# A nanobody against a DUF473 domain-containing protein

The surface covered by this nanobody combined a helical stretch, a patch of strands and neighbouring loops, with hydrophobic side chains lying beside charged ones. It belonged to a DUF473 domain-containing protein from Methanosarcinaceae, of which the sequence below may be a single domain.

Target sequence: MEYIALTGIADSVIEILKKHELRTLEIRNPQNFFGVLGLNAGDSVLLTSTSLQDLTDGTSGLIAKVIQKEISVHSFVSSNDLYIEERETLSARIQLECRHMARVRSVISNEIGKPVRVDARDISCYEAR

Starting nanobody: QVQLVESGGGLVQAGGSLRLSCAASGSSSGNMVMGWYRQAPGKQRELVAVIFWDGKKTYADSVEGRSTISSDNAKNTVYLQLSSLKPEDTAVYYCNAIRLDLEDEGDAKPYWGQGTQVTVSS

The predicted pose of the binder on its target:
Amino acid sequence: MEYIALTGIADSVIEILKKHELRTLEIRNPQNFFGVLGLNAGDSVLLTSTSLQDLTDGTSGLIAKVIQKEISVHSFVSSNDLYIEERETLSARIQLECRHMARVRSVISNEIGKPVRVDARDISCYEAR
Amino acid sequence: QVQLVESGGGLVQAGGSLRLSCAASGSSSGNMVMGWYRQAPGKQRELVAVIFWDGKKTYADSVEGRSTISSDNAKNTVYLQLSSLKPEDTAVYYCNAIRLDLEDEGDAKPYWGQGTQVTVSS
């Protein structure tokens, strides 16, 4: 199946998702932000601790269902002796429900500024560690 | 720098349709993700639709099946076709462009238009 992949997710975060089954993540990695832009509620997403550069066939990941996502616009003010500047930034939060594990068969897309996409084979959540 | 100018908003009756346009200038269109957001009074600005430079598209659940995002690269223009409009679609619609600048900060830097008002009556 084809999935958007979020890469570089700490192993501890993945283990918490497995244990608690439902978690909200704040997306700090800019490349993963583009992944979240490509997701809708009801979609499945692959999470892996493997970096984008190291992503390959045989990479294991956690499949989670997107329950909801929030893209927020934040304004903040920066100032110095000469002027005040208002800036806007985007942030992403994504609520995920653990479903099962998967193993990457191929990397479909890993271009900068686009969602990372993989083809992966599903494996059971009941498999031993 | 990127400038974005929206047009096509207006007053429309429920069940009607509108096409919003966003003209981009002063940009390289080949490496930006374009999209539409909307903000109703008293609410947060929310994503409506995104189009990636390879033509892939994503829609918010609230407008799925009732909207189509498209692009005309020759005109540097992105369109949002809204149909089956409901009063809850009333909002200011903002065009957005995002570029990942890995050389400077590695952050996604958003650019916004000034917005176009869409009002859907009863």

Every structure and binding outcome described here was computed, and none was measured. Residues are numbered sequentially along each chain, without an antibody numbering scheme. Edits were always to the binder, and each design was built on and compared with the best one so far, called the reference.

## CDR3 and CDR2 along the helix

The first design made three CDR3 edits, N96G/L100H/G106A. Binder L100 had rested against the target's F34, I112 and G113, while N96 and G106 only grazed target L90 and P30, respectively. The design underperformed in silico. Its placement on the target was too uncertain to read contacts from. A polar histidine may have suited the hydrophobic F34 and I112 poorly, though any of the edits could have contributed.

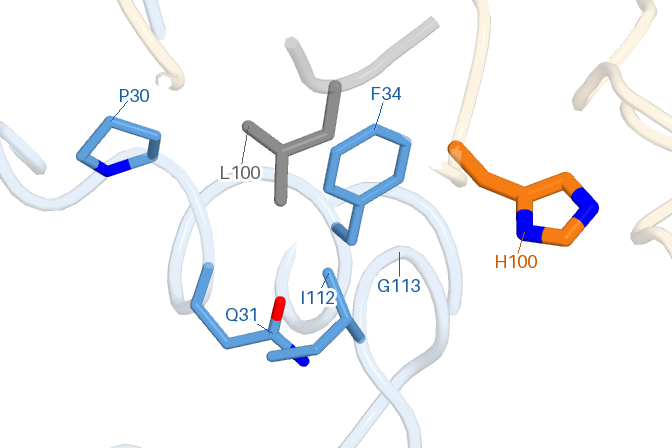
L100H is shown near target F34, I112 and G113, with the variant laid onto the earlier design's pose and, as in all close-ups, the old side chain gray, the new one orange and target residues blue. In every panel, a dashed line is a polar contact in that particular model; a bond that most other predictions lack is treated as absent in the text.

D54N/K56R/Y59L/I98V came next. In CDR2, D54 had formed a salt bridge with target K114, K56 had lain against the like-charged target R117, and Y59 had brushed target N40. In CDR3, I98 had sat against the target's F33, F34 and L90. Predicted affinity was lower, and no reliable binding geometry emerged. Losing the charge at 54 and shortening the side chain at 98 were both plausible costs.

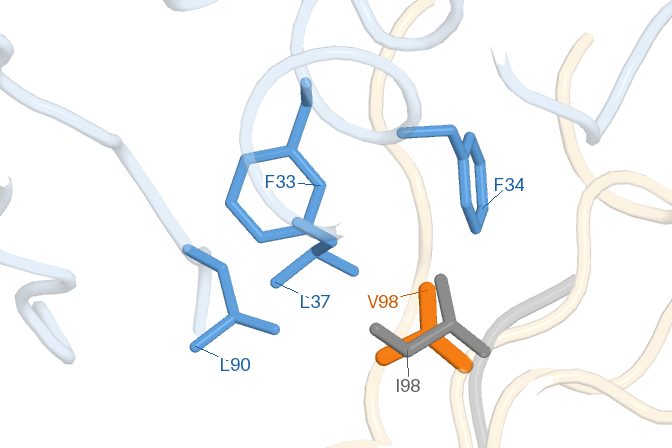
I98V is shown with target F33, F34, L37 and L90.

V33G/F52E/D54E altered CDR1 and CDR2. Binder V33 had touched target F34, F52 had covered target L37, G38 and P115, and D54 had paired with target K114. This design came out far behind in the prediction and could not be placed with confidence. Removing one hydrophobic side chain and replacing another with an acid probably left the helix poorly covered.

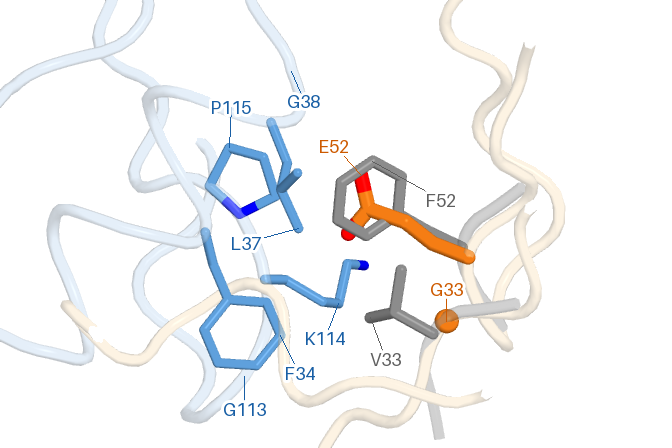
F52E and V33G are shown near target F34, L37, G38 and P115, with the variant laid onto the earlier design's pose.

In T58N/I98M/P110V, the outgoing T58 had lain against target G38 and N40, I98 against target F33, F34 and L90, and P110 against target L90. The design was expected to be a much stronger binder and became the reference. N58 stayed against G38 and added hydrogen bonds to N40 and to the backbone of target L37 and L39. M98 kept the isoleucine's partners, V110 made only light contact, and binder V50 now reached target L37. An asparagine amide can both donate and accept hydrogen bonds, which made it a likely contributor at the end of the helix, but it was never tested alone.

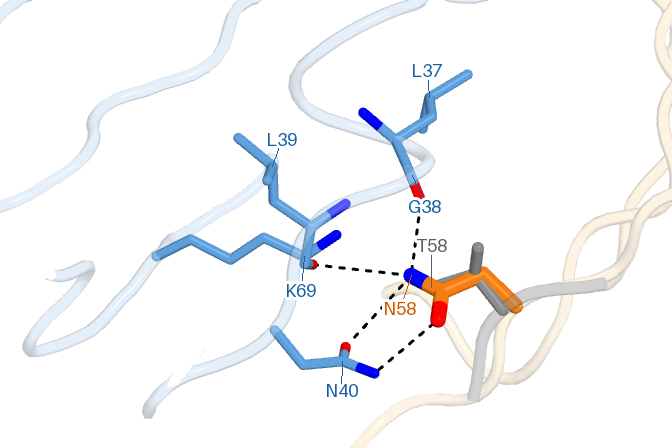
T58N is shown with target L37, G38, L39 and N40.

## CDR2 and the rim of the site

F52D/W53S/Y59L/L100I replaced three aromatic residues and a leucine. F52 had contacted target L37, G38, K114 and P115, and W53 target E111 and K114. The backbone of Y59 had hydrogen-bonded to target N40, and L100 had touched target F34 and I112. Predicted affinity was far lower. D52 and S53 hardly reached the target, and L59 had no consistent contact. I100 added target P30 and Q31, and binder N31 met the target loop from I112 to K114, but these gains apparently could not make up for the lost aromatic surface.

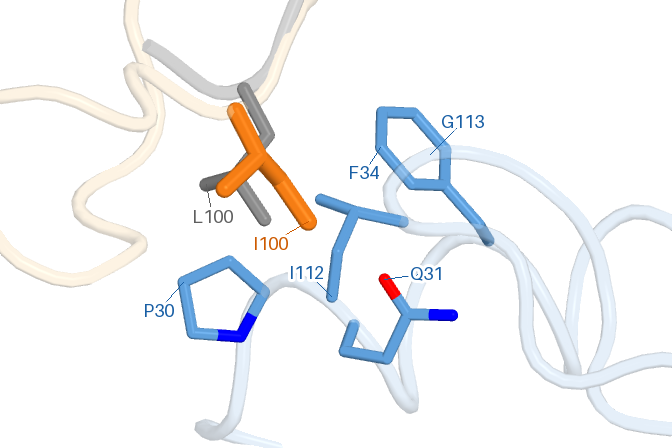
L100I is shown with target P30, Q31, F34 and I112.

The single edit F52P took away the ring that had spanned target L37, G38, K114 and P115. It underperformed by a wide margin in silico, leaving no dependable model of the complex. Proline is largely nonpolar, so that property alone was evidently not enough. It lacks the reach of phenylalanine and may also have distorted the CDR2 backbone.

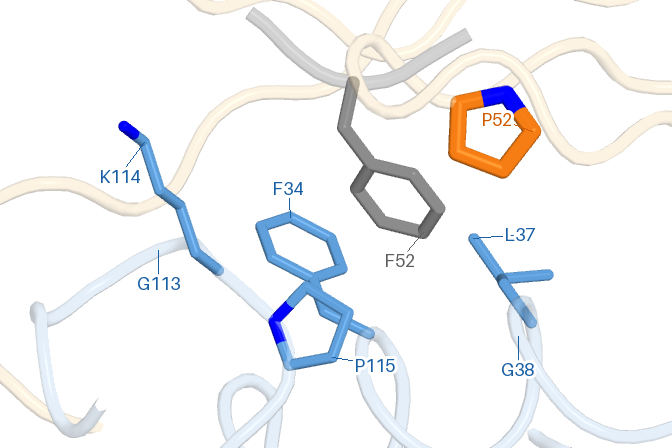
F52P is shown with target L37, G38, K114 and P115.

G106D put an acid in CDR3 where glycine had skimmed target P30. Predicted affinity was essentially unchanged, and the reference stayed. D106 only brushed target N29 and P30. Elsewhere, binder V110 gained contact with target E88, while framework R45 and W112 lost target V73 and L90, respectively. Position 106 seemed peripheral enough to accept a charge without benefiting from it.

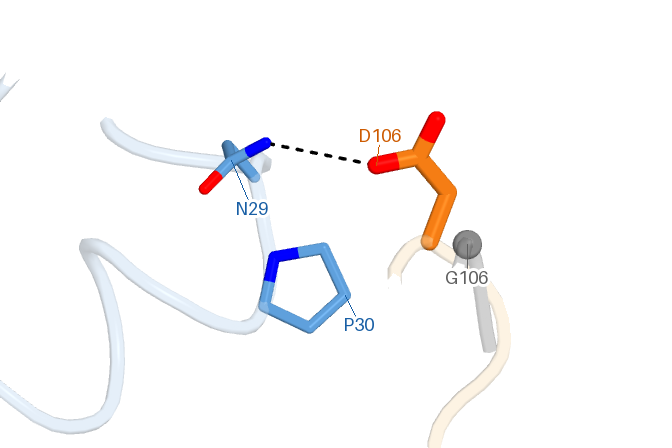
G106D is shown beside target N29 and P30.

V50A trimmed a CDR2 side chain that had leaned on target L37. The result was expected to be a much weaker binder. A50 still touched L37, but binder F52 lost its contact with target K114, and the backbone hydrogen bond from binder Y59 to target N40 disappeared. Valine's branched side chain may have helped hold the rest of CDR2 in position.

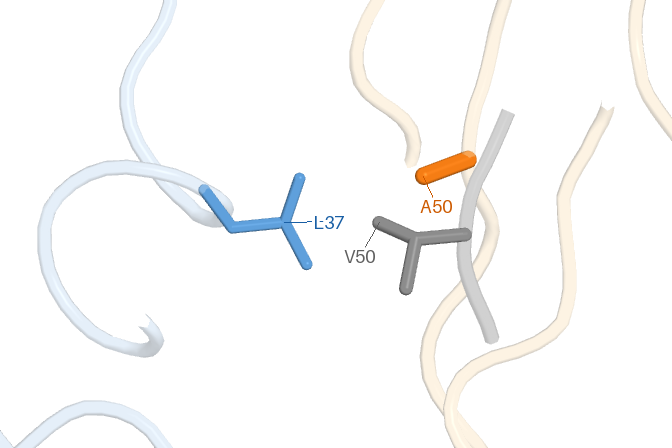
V50A is shown beside target L37.

K56D/Y59F/E105Q reversed the charge of the lysine lying against target R117. It also changed Y59, whose backbone had bonded to target N40, and E105, which had touched target I112. The design came out about level in the prediction and was not kept. D56 and F59 only grazed their former partners, Q105 had no lasting contact, and binder F52 slipped off target G38. No salt bridge with R117 appeared, and any relief of repulsion may have been offset by the looser fit.

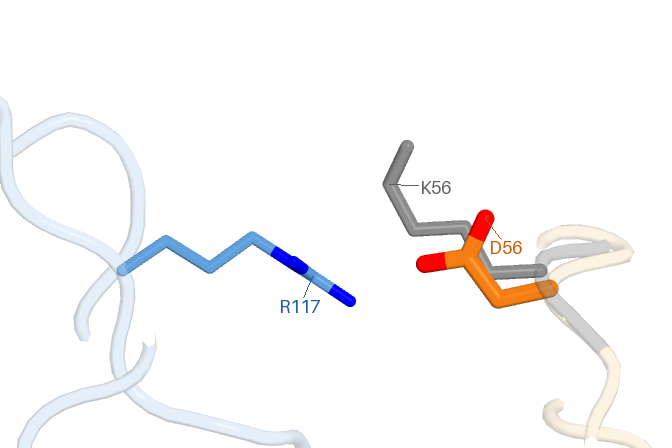
K56D is shown beside target R117.

## CDR3 and the surface around target P30 and F34

L100I was then tried alone, replacing the leucine that had lain on target F34 and I112. It outperformed the reference in silico and took its place. I100 kept those partners and added target P30 and Q31. Nearby contacts shifted: binder M98 traded target L90 for V73, A108 gained L90 and V110 gained V73, while binder R45 and V50 lost contacts. Isoleucine branches closer to the backbone than leucine, a shape that seemed to fit the start of the helix better. Its benefit had presumably been masked earlier by the accompanying CDR2 edits.

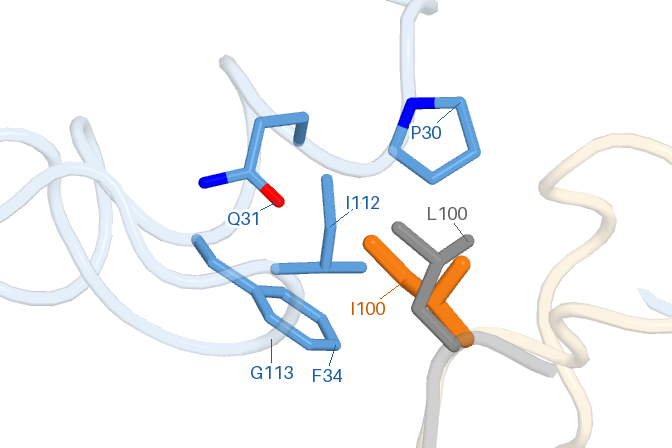
L100I is shown among target P30, Q31, F34, I112 and G113.

Y59L/L102F/A108I followed. Y59 had by then only brushed target N40, L102 had no regular partner, and A108 had sat against target P30 and L90. Predicted affinity hardly moved, so the reference was retained. L59 made a backbone hydrogen bond to N40, F102 reached target I112, and I108 touched target P30, F33 and F34. Binder R45 gained a salt bridge with target E88, but M98 and V110 both left target V73. The gains and losses may simply have cancelled.

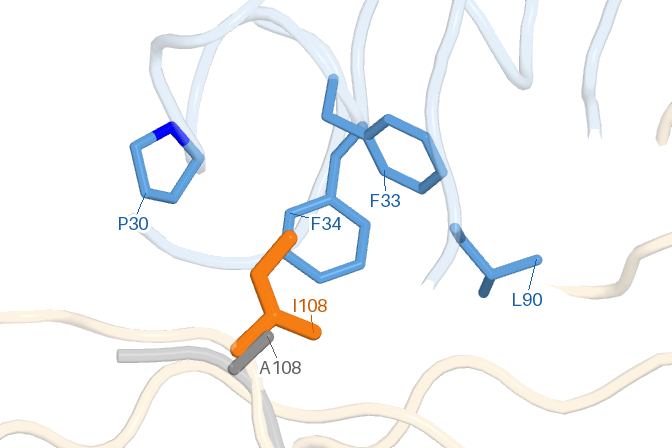
A108I is shown with target P30, F33, F34 and L90.

F52S/L102K/A108V changed the phenylalanine over target L37, G38, K114 and P115, the unengaged L102, and the alanine beside target P30 and L90. The design fell far behind in the prediction. The nanobody shifted on the target, with S52 just reaching L37 and K102 just reaching target I112, while V108 kept the alanine's partners. Binder W53 lost target E111, and D54 lost its salt bridge with K114. Given the result for F52P, removal of the ring was the likeliest cause.

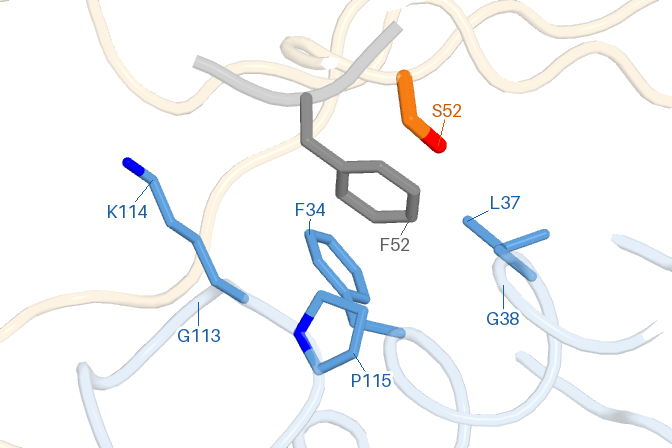
F52S is shown with target L37, G38, K114 and P115.

L102S/E105P/G106N/A108L reworked CDR3. Neither L102 nor E105 had held a consistent contact, G106 had grazed target P30, and A108 had touched target P30 and L90. This design was expected to be a stronger binder and became the reference. L108 lay against target P30 and F34, P105 and N106 lightly touched the P30 region, and S102 stayed clear of the target. Binder R45, V50 and M98 regained target V73, L37 and L90, respectively, although other contacts with V73 were lost. Leucine may have filled the space well, and proline may have stiffened the loop. Bulk at 108 was not a sufficient explanation, since the A108I design had brought no gain.

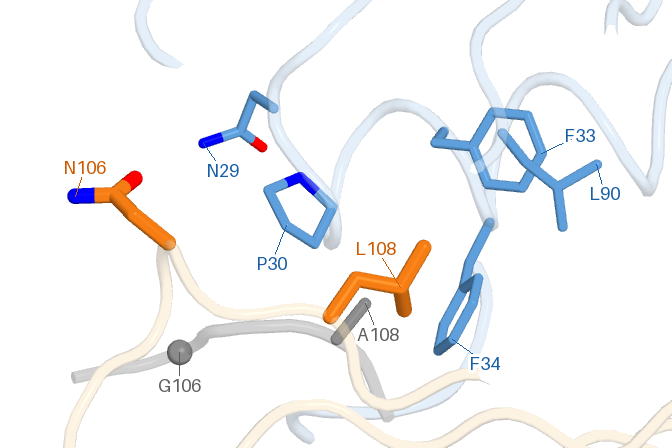
A108L and G106N are shown with target N29, P30, F33, F34 and L90.

## Polar residues at the edges

D107E lengthened a CDR3 acid that had made glancing contact with target P30. It performed about the same in silico and was not carried forward. E107 brushed P30 and target R87 without forming a salt bridge, which suggested that the extra reach mattered little here.

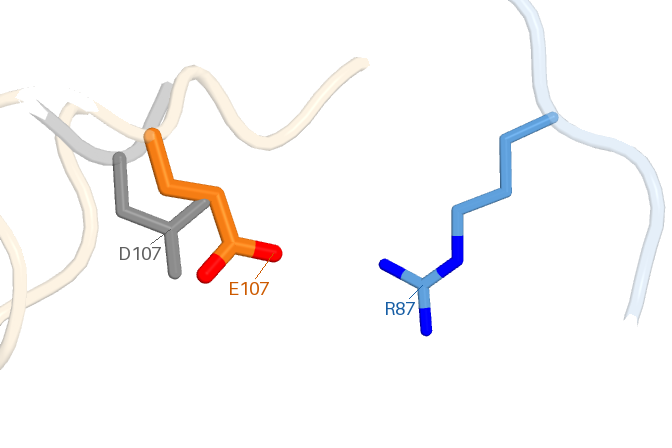
D107E is shown beside target R87.

F52D/K56D/N58Q returned to CDR2. F52 had covered target L37, G38, K114 and P115, K56 had lain against target R117, and N58 had hydrogen-bonded to target L37, L39 and N40. Predicted affinity was lower. D52 formed a salt bridge with K114, but binder D54 lost its close packing there and came near the like-charged target E111. D56 only grazed K114, and Q58 lost the asparagine's hydrogen bonds, perhaps because it was too long. The new ion pair, and a hydrogen bond from binder W53 to E111, apparently did not repay these losses.

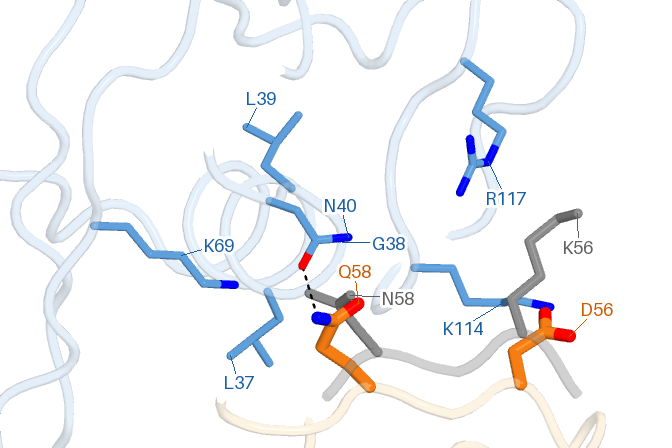
N58Q and K56D are shown with target L37, G38, L39, N40, K114 and R117.

## What this target wants from a binder

The best design carried T58N/I98M/L100I/L102S/E105P/G106N/A108L/P110V. Its predicted affinity was far higher than that of the start, and its interface was modelled with confidence.

Final nanobody: QVQLVESGGGLVQAGGSLRLSCAASGSSSGNMVMGWYRQAPGKQRELVAVIFWDGKKNYADSVEGRSTISSDNAKNTVYLQLSSLKPEDTAVYYCNAMRIDSEDPNDLKVYWGQGTQVTVSS

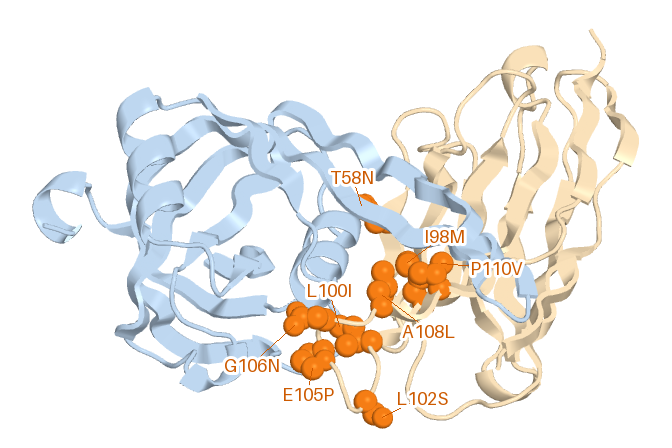
The whole final complex is shown with the target pale blue, the binder pale orange and side chains that differ from the start as orange spheres.

The predictions favored hydrophobic cover along the target's helix. Binder V50 and the aromatic F52 sat over target L37, while V33, M98, I100 and L108 surrounded target F34. Single edits supported valine over alanine at 50, phenylalanine over proline at 52, and isoleucine over leucine at 100.

At the margins, the favored designs had a short amide at binder position 58, bonded to target L37, L39 and N40, and placed W53 and the acidic D54 against target K114. Framework Y37, R45 and W112 covered the strand patch of target V73, E88 and L90. None of these residues was tested alone.

The predictions argued against shrinking binder V50 or replacing F52, since every design that did so fell behind. Acidic edits at binder positions 56, 106 and 107 brought no computed gain, and shape and nonpolar fit appeared to count for more on this surface than added charge.